Mutating an antibody Fv against THC_0056

The target is the UPF0235 protein THC_0056 from Thermodesulfobacteriota.

Target sequence (residues unprefixed): MLLKVKVKPSSGRDEILVFKEPDYMEISLRAKPENNEANLALCKFLARVFEKSVDAIKIIQGKTSKRKVLSIEGLTEAELKERFSR

Starting Fv (heavy chain H: and light chain L:, each numbered sequentially): VH: QVQLQESGAELMKPGASVKLSCKTSGYIFTVYYMEWLKQRPGHGLEWVGEIDAYNGYTKYNEKFKGRATFTADTSSNMAYMQLSSLTTEDSAIYYCARRVLYGLLPFDYWGQGTSVTVSS VL: DIVMTQSPSSLSVSAGEKVTLSCKSSQSLYNSGNKKNRLAWYQQKPGQAPKLLIYGASRRQSGVPDRFTGSGSGTDFTLTISSVQAEDLAVYYCQNYYSSSYTFGAGTKLELK

Predicted starting complex, target first:
Amino acid sequence: MLLKVKVKPSSGRDEILVFKEPDYMEISLRAKPENNEANLALCKFLARVFEKSVDAIKIIQGKTSKRKVLSIEGLTEAELKERFSR
Amino acid sequence: QVQLQESGAELMKPGASVKLSCKTSGYIFTVYYMEWLKQRPGHGLEWVGEIDAYNGYTKYNEKFKGRATFTADTSSNMAYMQLSSLTTEDSAIYYCARRVLYGLLPFDYWGQGTSVTVSS
Amino acid sequence: DIVMTQSPSSLSVSAGEKVTLSCKSSQSLYNSGNKKNRLAWYQQKPGQAPKLLIYGASRRQSGVPDRFTGSGSGTDFTLTISSVQAEDLAVYYCQNYYSSSYTFGAGTKLELK
């Protein structure tokens, strides 16, 4: 599926701050924005959260922007709602 | 069934160090923060700090910084808190509790607590 | 740090009575992104760990009886027990989980007359 993400880098925690149905998240990361480190950290974080390999997570839009679109293999909107709409 | 099983009571002398453990089961250890809390009669509940169980990053309450150390072992689903330079002020019940990486939920499951008594 | 103030410090009631516990925060706990308040209520029975009752100011945790109701927004929050039962005798804590450093109220002790 496609997941829309707004990234807040250089934060005190790696954390999902906001989920808006069906496909939007705001995510804080400890990683700094300046070295592509935030992009790698984002993919690793989401792979961990969704229990997928990092290869299943691809940034398809906004690689240099806070606002990104990710392709996530094997994830569904129903799974997001079940886990994150509480 | 989510369970957090804490180590047994500790009797300690001032100046010593203690290491408390929290064994987890019934959930994916690496997708939660482990929180540590202190409860003393008359002082209520205090947050000691947290560890990201996946990458080992820690955050400490300033009151405990430099004396508290958190670790996690993903192979055994164990979290640990070490508290050094003990004083009688450290006599308390210490809890482990989990918090999801999703900031809309607080501490949903707690260990039973470990009593630490520091006396000369 | 966000200061959490609970009142009363203790309350003595008869079984079947309605009780209301107050919790006030020094700053707003409302998150406009989620449209939810980051406020929790815990119950701690003697000799036991705290148990989560209410999250998001008003949402009951799974397994919590309907007689427990959380309400309020911003800085003023209330826990209501509509008909107190003997098993509800405990200390009740409110907690902010808005800031990066979590803080608790001092607790309200609920006792039988």
């Amino acid at each position: 599926m496609l997941l829309k993400v707004k990234v807040k880098p250089s934060s005190g925690r790696d954390e999902i701050l906001v989920f808006k149905e069906p496909d939007y998240m705001e995510i804080s990361l400890r990683a700094k924005p300046e070295n592509n480190e935030a992009n790698l950290a984002l993919c690793k974080f989401l792979a961990r959260v969704f229990e997928k390999s990092v290869d299943a997570i691809k940034i398809i839009q906004g690689k240099t922007s806070k606002r990104k679109v990710l392709s996530i293999e094997g994830l569904t909107e129903a799974e997001l709602k079940e886990r994150f709409s509480r | 069934q989510v369970q957090l099983q804490e180590s047994g009571a500790e009797l300690m002398k001032p100046g010593a160090s203690v290491k408390l453990s929290c064994k987890t089961s019934g959930y994916i250890f690496t997708v939660y923060y482990m929180e540590w809390l202190k409860q003393r009669p008359g002082h209520g509940l205090e947050w000691v700090g947290e560890i990201d169980a996946y990458n080992g990053y820690t955050k400490y309450n300033e009151k405990f910084k430099g004396r508290a150390t958190f670790t996690a072992d993903t192979s055994s689903n164990m979290a640990y808190m070490q508290l050094s330079s003990l004083t009688t002020e450290d006599s308390a019940i210490y809890y482990c509790a989990r918090r999801v990486l999703y900031g809309l939920l607080p501490f949903d499951y707690w260990g039973q607590g470990t009593s630490v008594t520091v006396s000369s | 740090d966000i200061v959490m103030t609970q009142s009363p410090s203790s309350l003595s009631v008869s079984a079947g009575e309605k009780v209301t516990l107050s919790c006030k925060s020094s700053q707003s706990l409302y998150n406009s992104g989620n449209k939810k308040n980051r406020l929790a209520w815990y119950q701690q029975k003697p000799g036991q760990a705290p148990k989560l009752l209410i999250y998001g100011a008003s949402r009951r945790q799974s397994g919590v009886p309907d007689r427990f109701t959380g309400s309020g927004s911003g800085t003023d929050f209330t826990l209501t027990i509509s008909s107190v039962q003997a098993e509800d005798l405990a200390v009740y804590y409110c907690q902010n989980y808005y800031s990066s450093s979590y803080t608790f109220g001092a607790g309200t002790k609920l006792e039988l007359k």

All structures and binding effects described here were computed, not measured.

1. H:Y57→N + H:R99→W sharply decreased predicted affinity relative to the starting design and was discarded. H:Y57 in CDR-H2 had rested against target R30, and H:R99 in CDR-H3 had formed a salt bridge with E15, despite lying near the positive R13. The candidate could not be placed reliably on the target, and either mutation may have been responsible.

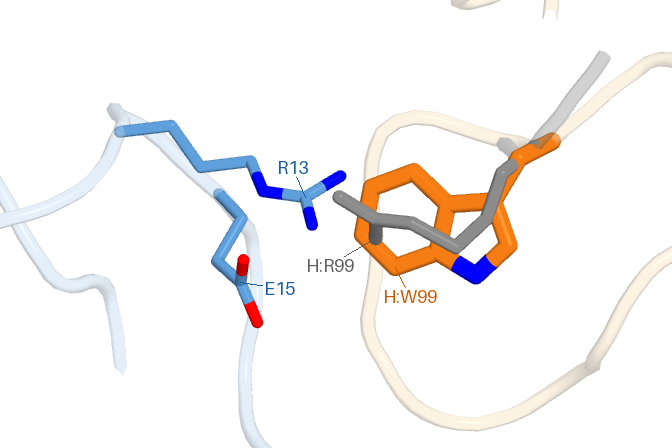
H:R99→W beside target R13 and E15, with the old side chain in gray, the new one in orange and target residues in blue. Only one of the repeated predictions is pictured each time, with dashes for its possible hydrogen bonds; the text goes by what most predictions agree on, which may be fewer bonds.

2. H:D52→W made a much poorer predicted binder and was rejected. This CDR-H2 aspartate had paired with target R48, close to the acidic D14. Tryptophan removed the charge and added considerable bulk, and no dependable binding geometry emerged.

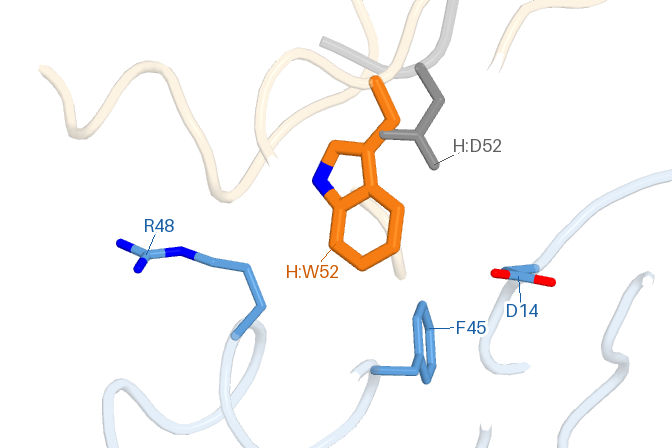
H:D52→W with target D14, F45 and R48.

3. With H:D52→N, predicted affinity again fell steeply, so the aspartate stayed. Asparagine is nearly the same size but cannot form the salt bridge to R48. The modelled complex was again uncertain, suggesting that the charge itself mattered.

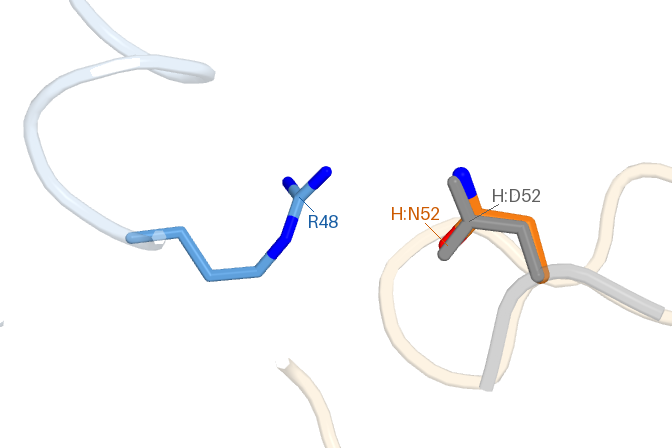
H:D52→N with target R48.

4. H:Y33→W + L:G33→T gave a poorer predicted binder and was dropped. H:Y33 in CDR-H1 had lain against target R13 and hydrogen-bonded to the D14 backbone, while L:G33 in CDR-L1 had only grazed V18 and K20. Tryptophan lacks the tyrosine hydroxyl, but without a reliable model of the complex the cause remained unclear.

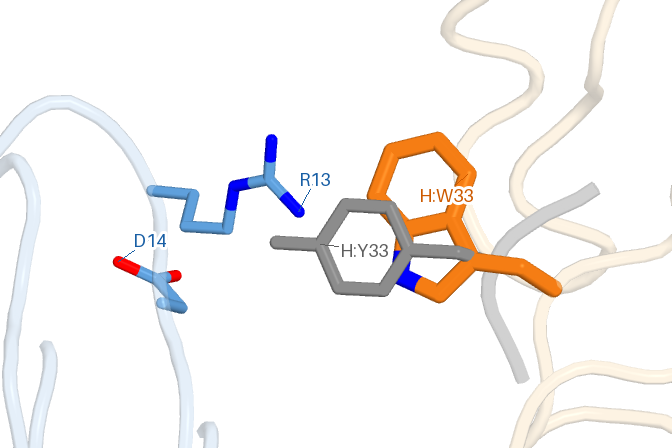
H:Y33→W with target R13 and D14.

5. H:I28→T + H:N55→D increased predicted affinity and became the best design so far. In CDR-H1, threonine replaced a nonpolar contact with target E51 by a hydrogen bond. In CDR-H2, H:N55 had merely brushed D14 and R48, whereas aspartate formed a salt bridge with R30, as H:D52 now also did. Both mutations matched polar side chains to charged partners, and their contributions could not be separated.

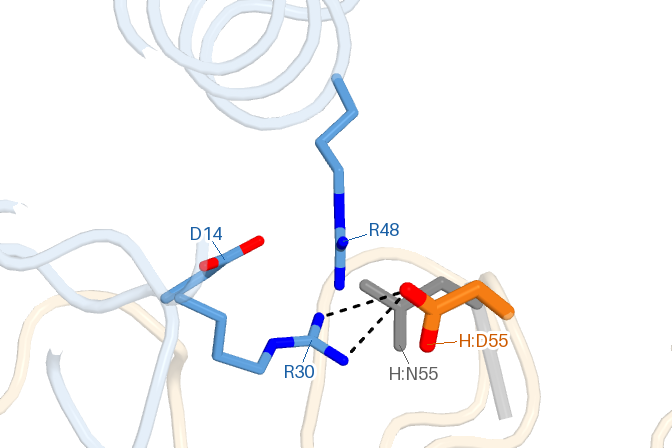
H:N55→D with target D14, R30 and R48.

6. H:D52→E caused a large decrease in predicted affinity and was not kept. The aspartate had been bridging target R30 and R48. Glutamate preserved the charge with one extra methylene, yet no convincing complex formed. This site apparently required a short reach as well as a negative charge.

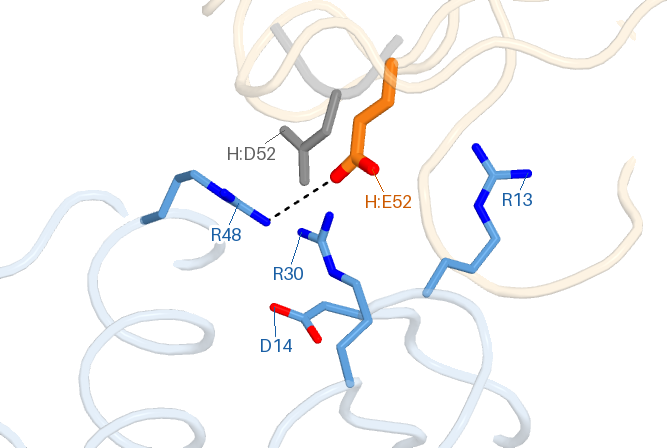
H:D52→E with target R13, D14, R30 and R48.

7. H:Y33→L lowered predicted affinity and was set aside. Leucine scarcely reached target R13 and could not replace the hydrogen bond to D14. The Fv shifted, bringing H:Y57 against R13 but breaking the H:D52 salt bridge to R30. Tyrosine's ring and hydroxyl probably helped hold this arrangement in place.

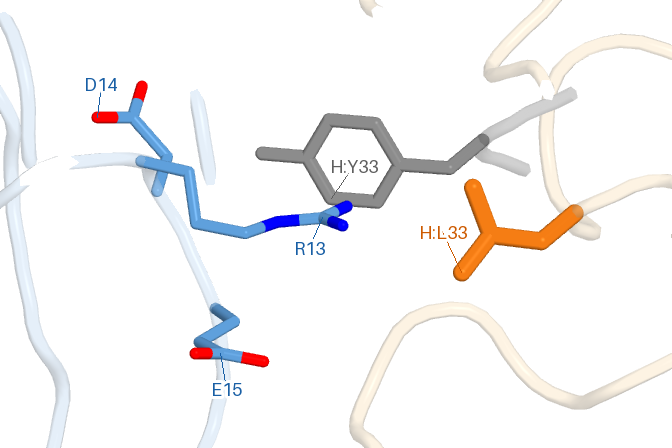
H:Y33→L with target R13, D14 and E15.

8. L:R59→I left predicted affinity essentially unchanged and was not adopted. Both side chains at this CDR-L2 position made only glancing contact with target R86, so there was probably little to gain or lose.

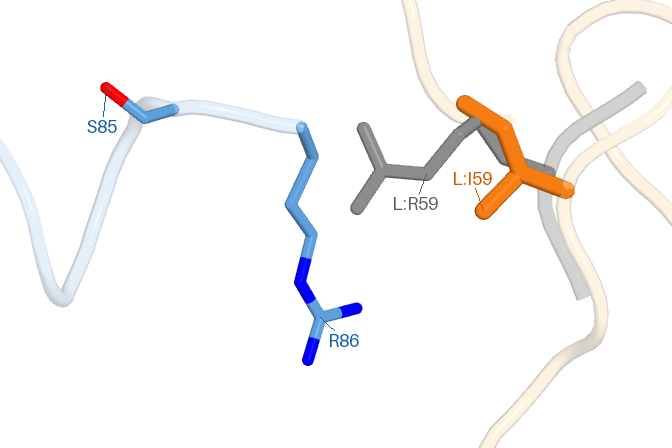
L:R59→I with target S85 and R86.

9. H:Y33→K + H:G103→I was a poorer predicted binder and went no further. Lysine gave up the tyrosine's contacts and put a positive charge near target R13. In CDR-H3, isoleucine leaned on I16, but the backbone hydrogen bonds from H:G103 and H:L101 to I16 disappeared, while H:Y102 gained one. Charge repulsion, the rearranged loop or both could explain the decrease.

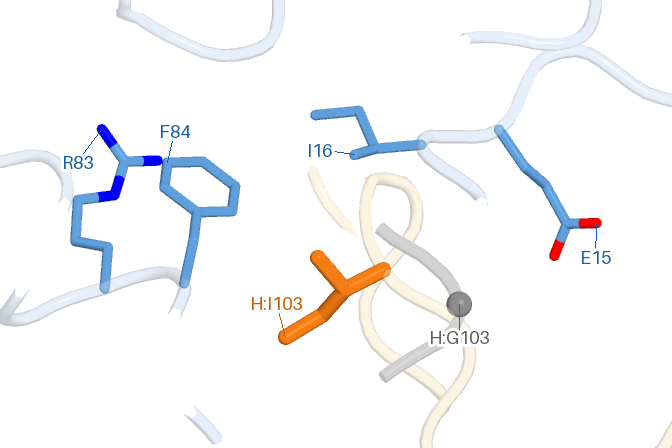
H:G103→I with target E15, I16, R83 and F84.

10. H:D52→L + L:S99→R + L:Y102→W greatly decreased predicted affinity and was discarded. Leucine removed the charge that had paired with target R30 and R48. In CDR-L3, L:S99 had lightly touched R13, and L:Y102 had both lain against it and hydrogen-bonded to it. No trustworthy complex was obtained. Earlier candidates suggested that losing H:D52 was enough, though an arginine near R13 may also have hurt.

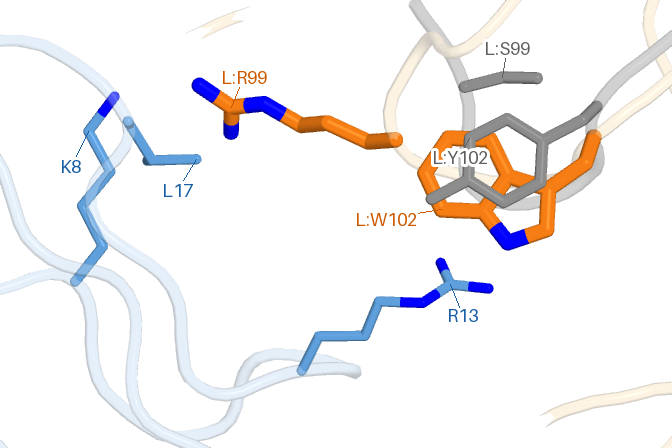
L:S99→R and L:Y102→W with target K8, R13 and L17.

11. H:L101→F produced a much better predicted binder, which became the best design so far. This CDR-H3 leucine had contacted target F45 and R48, and phenylalanine extended that contact to V49, covering more of the helix. The backbone hydrogen bond to I16 passed from position 101 to H:Y102, which also met F45, and H:L104 settled against I16. H:Y33 lost its contacts with R13 and D14, but the broader nonpolar packing evidently outweighed that loss.

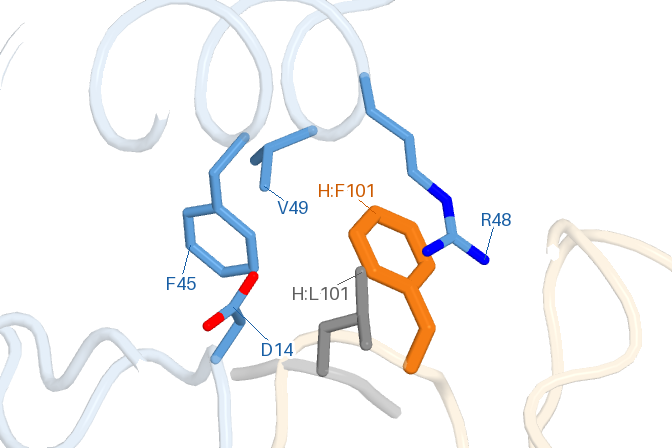
H:L101→F with target D14, F45, R48 and V49.

12. After H:L105→W + L:G33→K, predicted affinity dropped sharply, and the candidate was rejected. Neither leucine nor tryptophan at this CDR-H3 position held a stable target contact. Lysine, replacing a glycine that had skimmed V18 and K20, paired with target E26 but also approached the positive K8. Elsewhere, the H:E50 salt bridge to R13 and the H:L104 contact with I16 were lost. The new ion pair may thus have come at the cost of established ones and of nonpolar packing.

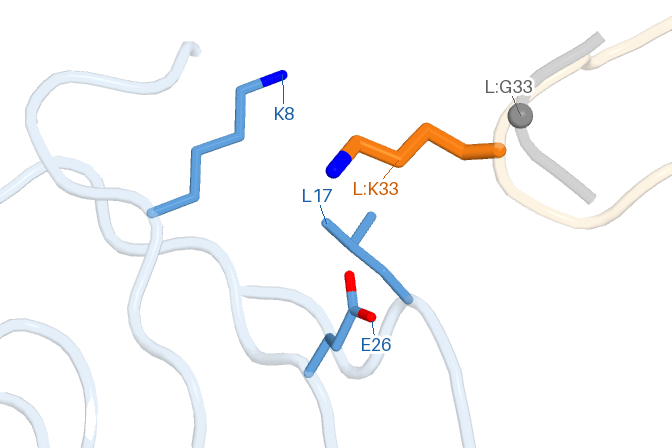
L:G33→K with target K8, L17 and E26, the old binder being overlaid on the new pose.

13. H:F101→L + H:F107→M + L:R59→I was a far poorer predicted binder and was not retained. Leucine kept the contact with target F45 but lost R48 and V49, and the gains around H:Y102 and H:L104 were undone. Position H:107 had no lasting target contact in either form, and position L:59 loosened its contact with R86. Given candidate 11, losing H:F101 was the likeliest cause.

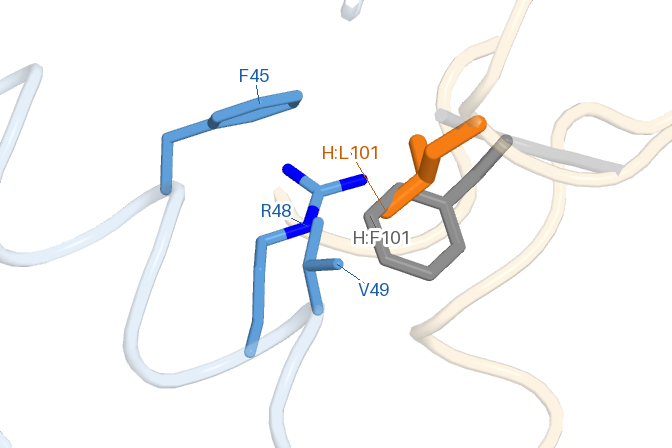
H:F101→L with target F45, R48 and V49.

14. H:L104→Y decreased predicted affinity substantially, so the leucine remained. Tyrosine exchanged packing against target I16 for a hydrogen bond to the F84 backbone. H:Y102 lost both its backbone bond to I16 and its contact with F45, although H:Y33 regained its bond to D14. The longer, more polar side chain probably disturbed the seating of CDR-H3.

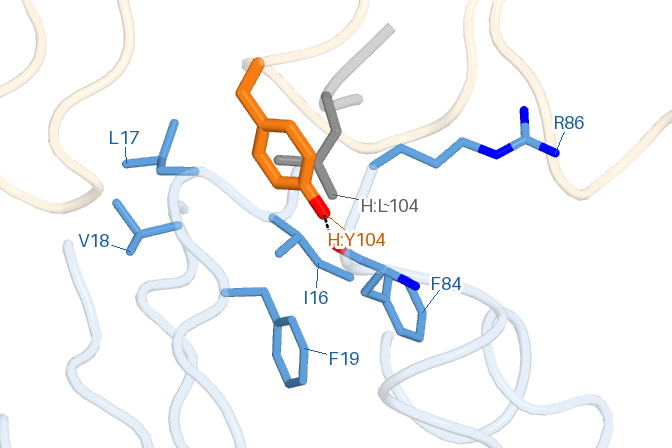
H:L104→Y with target I16, L17, V18, F19, F84 and R86.

15. H:D52→E + H:Y54→P + H:L105→S yielded a much poorer predicted binder and was dropped. H:D52 and H:Y54 had engaged target R48 through a salt bridge and packing, respectively, while H:L105 had no stable partner. The candidate's placement was unreliable, as with H:D52→E alone. Proline also removed an aromatic ring and may have distorted CDR-H2.

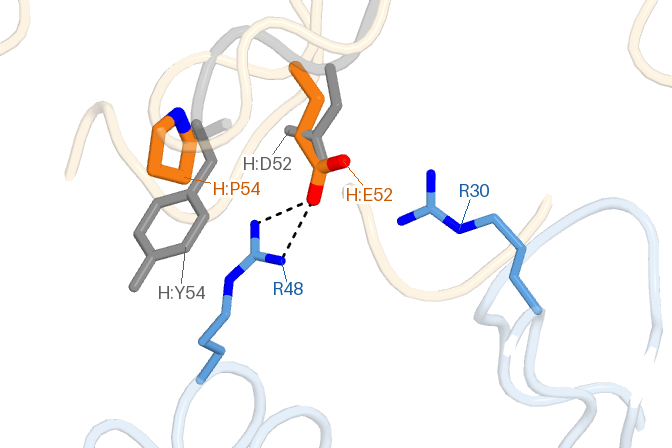
H:D52→E and H:Y54→P with target R30 and R48.

16. H:F101→Y + L:G33→D + L:K35→G brought a large fall in predicted affinity and was discarded. Tyrosine still met target F45 and R48 but no longer V49, which H:Y102 now touched. L:D33 gained a salt bridge with K8, L:R38 stopped packing against L17, and position L:35 stayed out of steady contact. The added hydroxyl may have suited the nonpolar patch poorly, but its effect was not isolated.

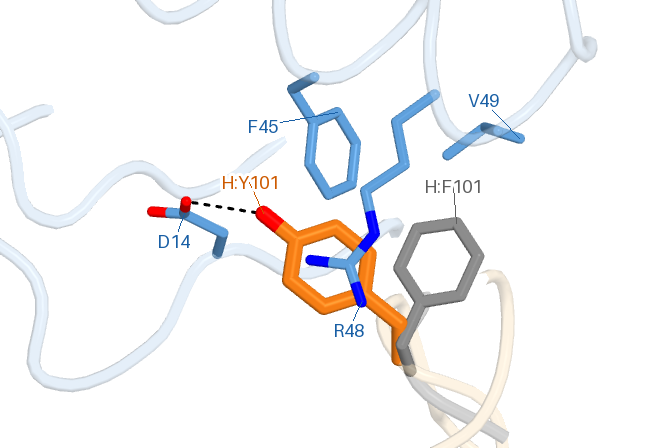
H:F101→Y with target D14, F45, R48 and V49.

17. H:V31→S + H:L105→Y + L:K35→G increased predicted affinity and took over as the best design so far. Where leucine had made no steady contact, H:Y105 hydrogen-bonded to the backbone of target R83 and R86 and lay against R86. Position H:31 only grazed R48 before and after, and position L:35 still had no stable partner. Tyrosine's combination of ring and hydroxyl was the most plausible source of the gain, although it was never tested alone.

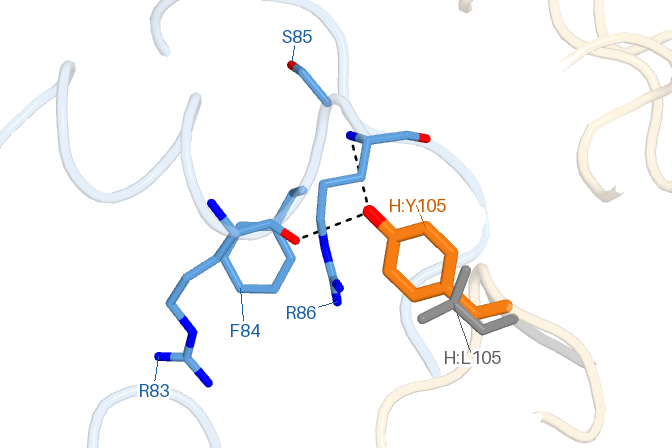
H:L105→Y with target R83, F84, S85 and R86.

18. With H:V100→S + L:R59→T + L:S101→P, predicted affinity stayed about level, and the mutations were not carried forward. Position H:100 had no steady target contact either way. L:T59 gave up the arginine's packing against R86, and L:P101 lost a faint contact with R13. H:T28 and H:S31 gained hydrogen bonds to E51 and the R48 backbone, perhaps offsetting contacts lost by H:T30 and H:Y102.

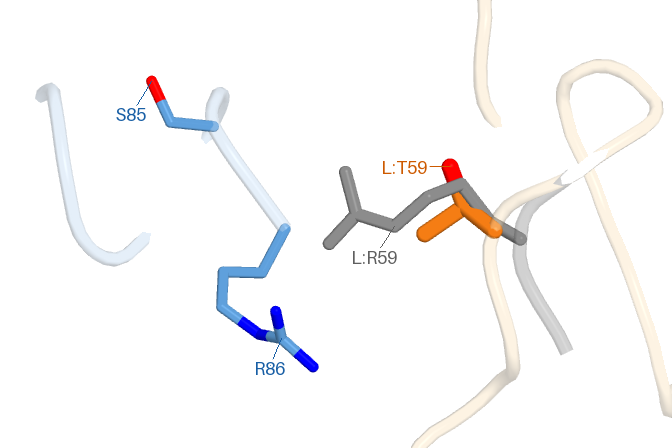
L:R59→T with target S85 and R86.

Candidate 17 was the best overall and a far better predicted binder than the starting Fv. It carried H:I28→T + H:V31→S + H:N55→D + H:L101→F + H:L105→Y + L:K35→G, and its interface was modelled with confidence.

Final sequence: VH: QVQLQESGAELMKPGASVKLSCKTSGYTFTSYYMEWLKQRPGHGLEWVGEIDAYDGYTKYNEKFKGRATFTADTSSNMAYMQLSSLTTEDSAIYYCARRVFYGLYPFDYWGQGTSVTVSS VL: DIVMTQSPSSLSVSAGEKVTLSCKSSQSLYNSGNGKNRLAWYQQKPGQAPKLLIYGASRRQSGVPDRFTGSGSGTDFTLTISSVQAEDLAVYYCQNYYSSSYTFGAGTKLELK

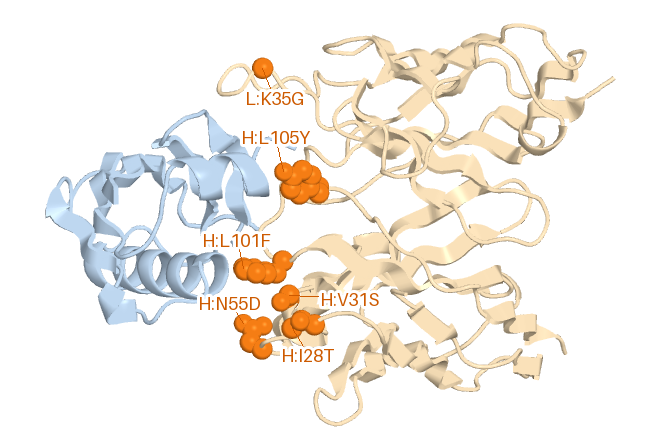
The final complex, with the target in pale blue, the binder in pale orange and side chains that differ from the start as orange spheres.

The predictions favor a binder that seats CDR-H3 on the target's nonpolar I16, F45, V49 and F84. Phenylalanine suited H:101 best, supported by H:Y102 with its backbone bond to I16 and by a compact, nonpolar H:L104. A tyrosine at H:105 appeared to extend the interface to the backbone of R83 and R86.

Around this patch, the predictions favor acidic and aromatic partners for the target's arginines: H:D52 and H:Y54 for R48, H:D55 and H:Y57 for R30, and H:E50 and L:Y102 for R13. H:D52 was especially sensitive, tolerating neither asparagine nor glutamate. L:R59 could vary with little predicted effect.

The changes to avoid, on these predictions, are replacing H:D52, returning H:101 to leucine and putting tyrosine at H:104. Replacing H:Y33 also fared poorly, though it was only tried before H:F101 rearranged the interface. Charged residues at L:33 gained salt bridges, but both appeared in much poorer predicted binders, so a new contact alone was no assurance of improvement.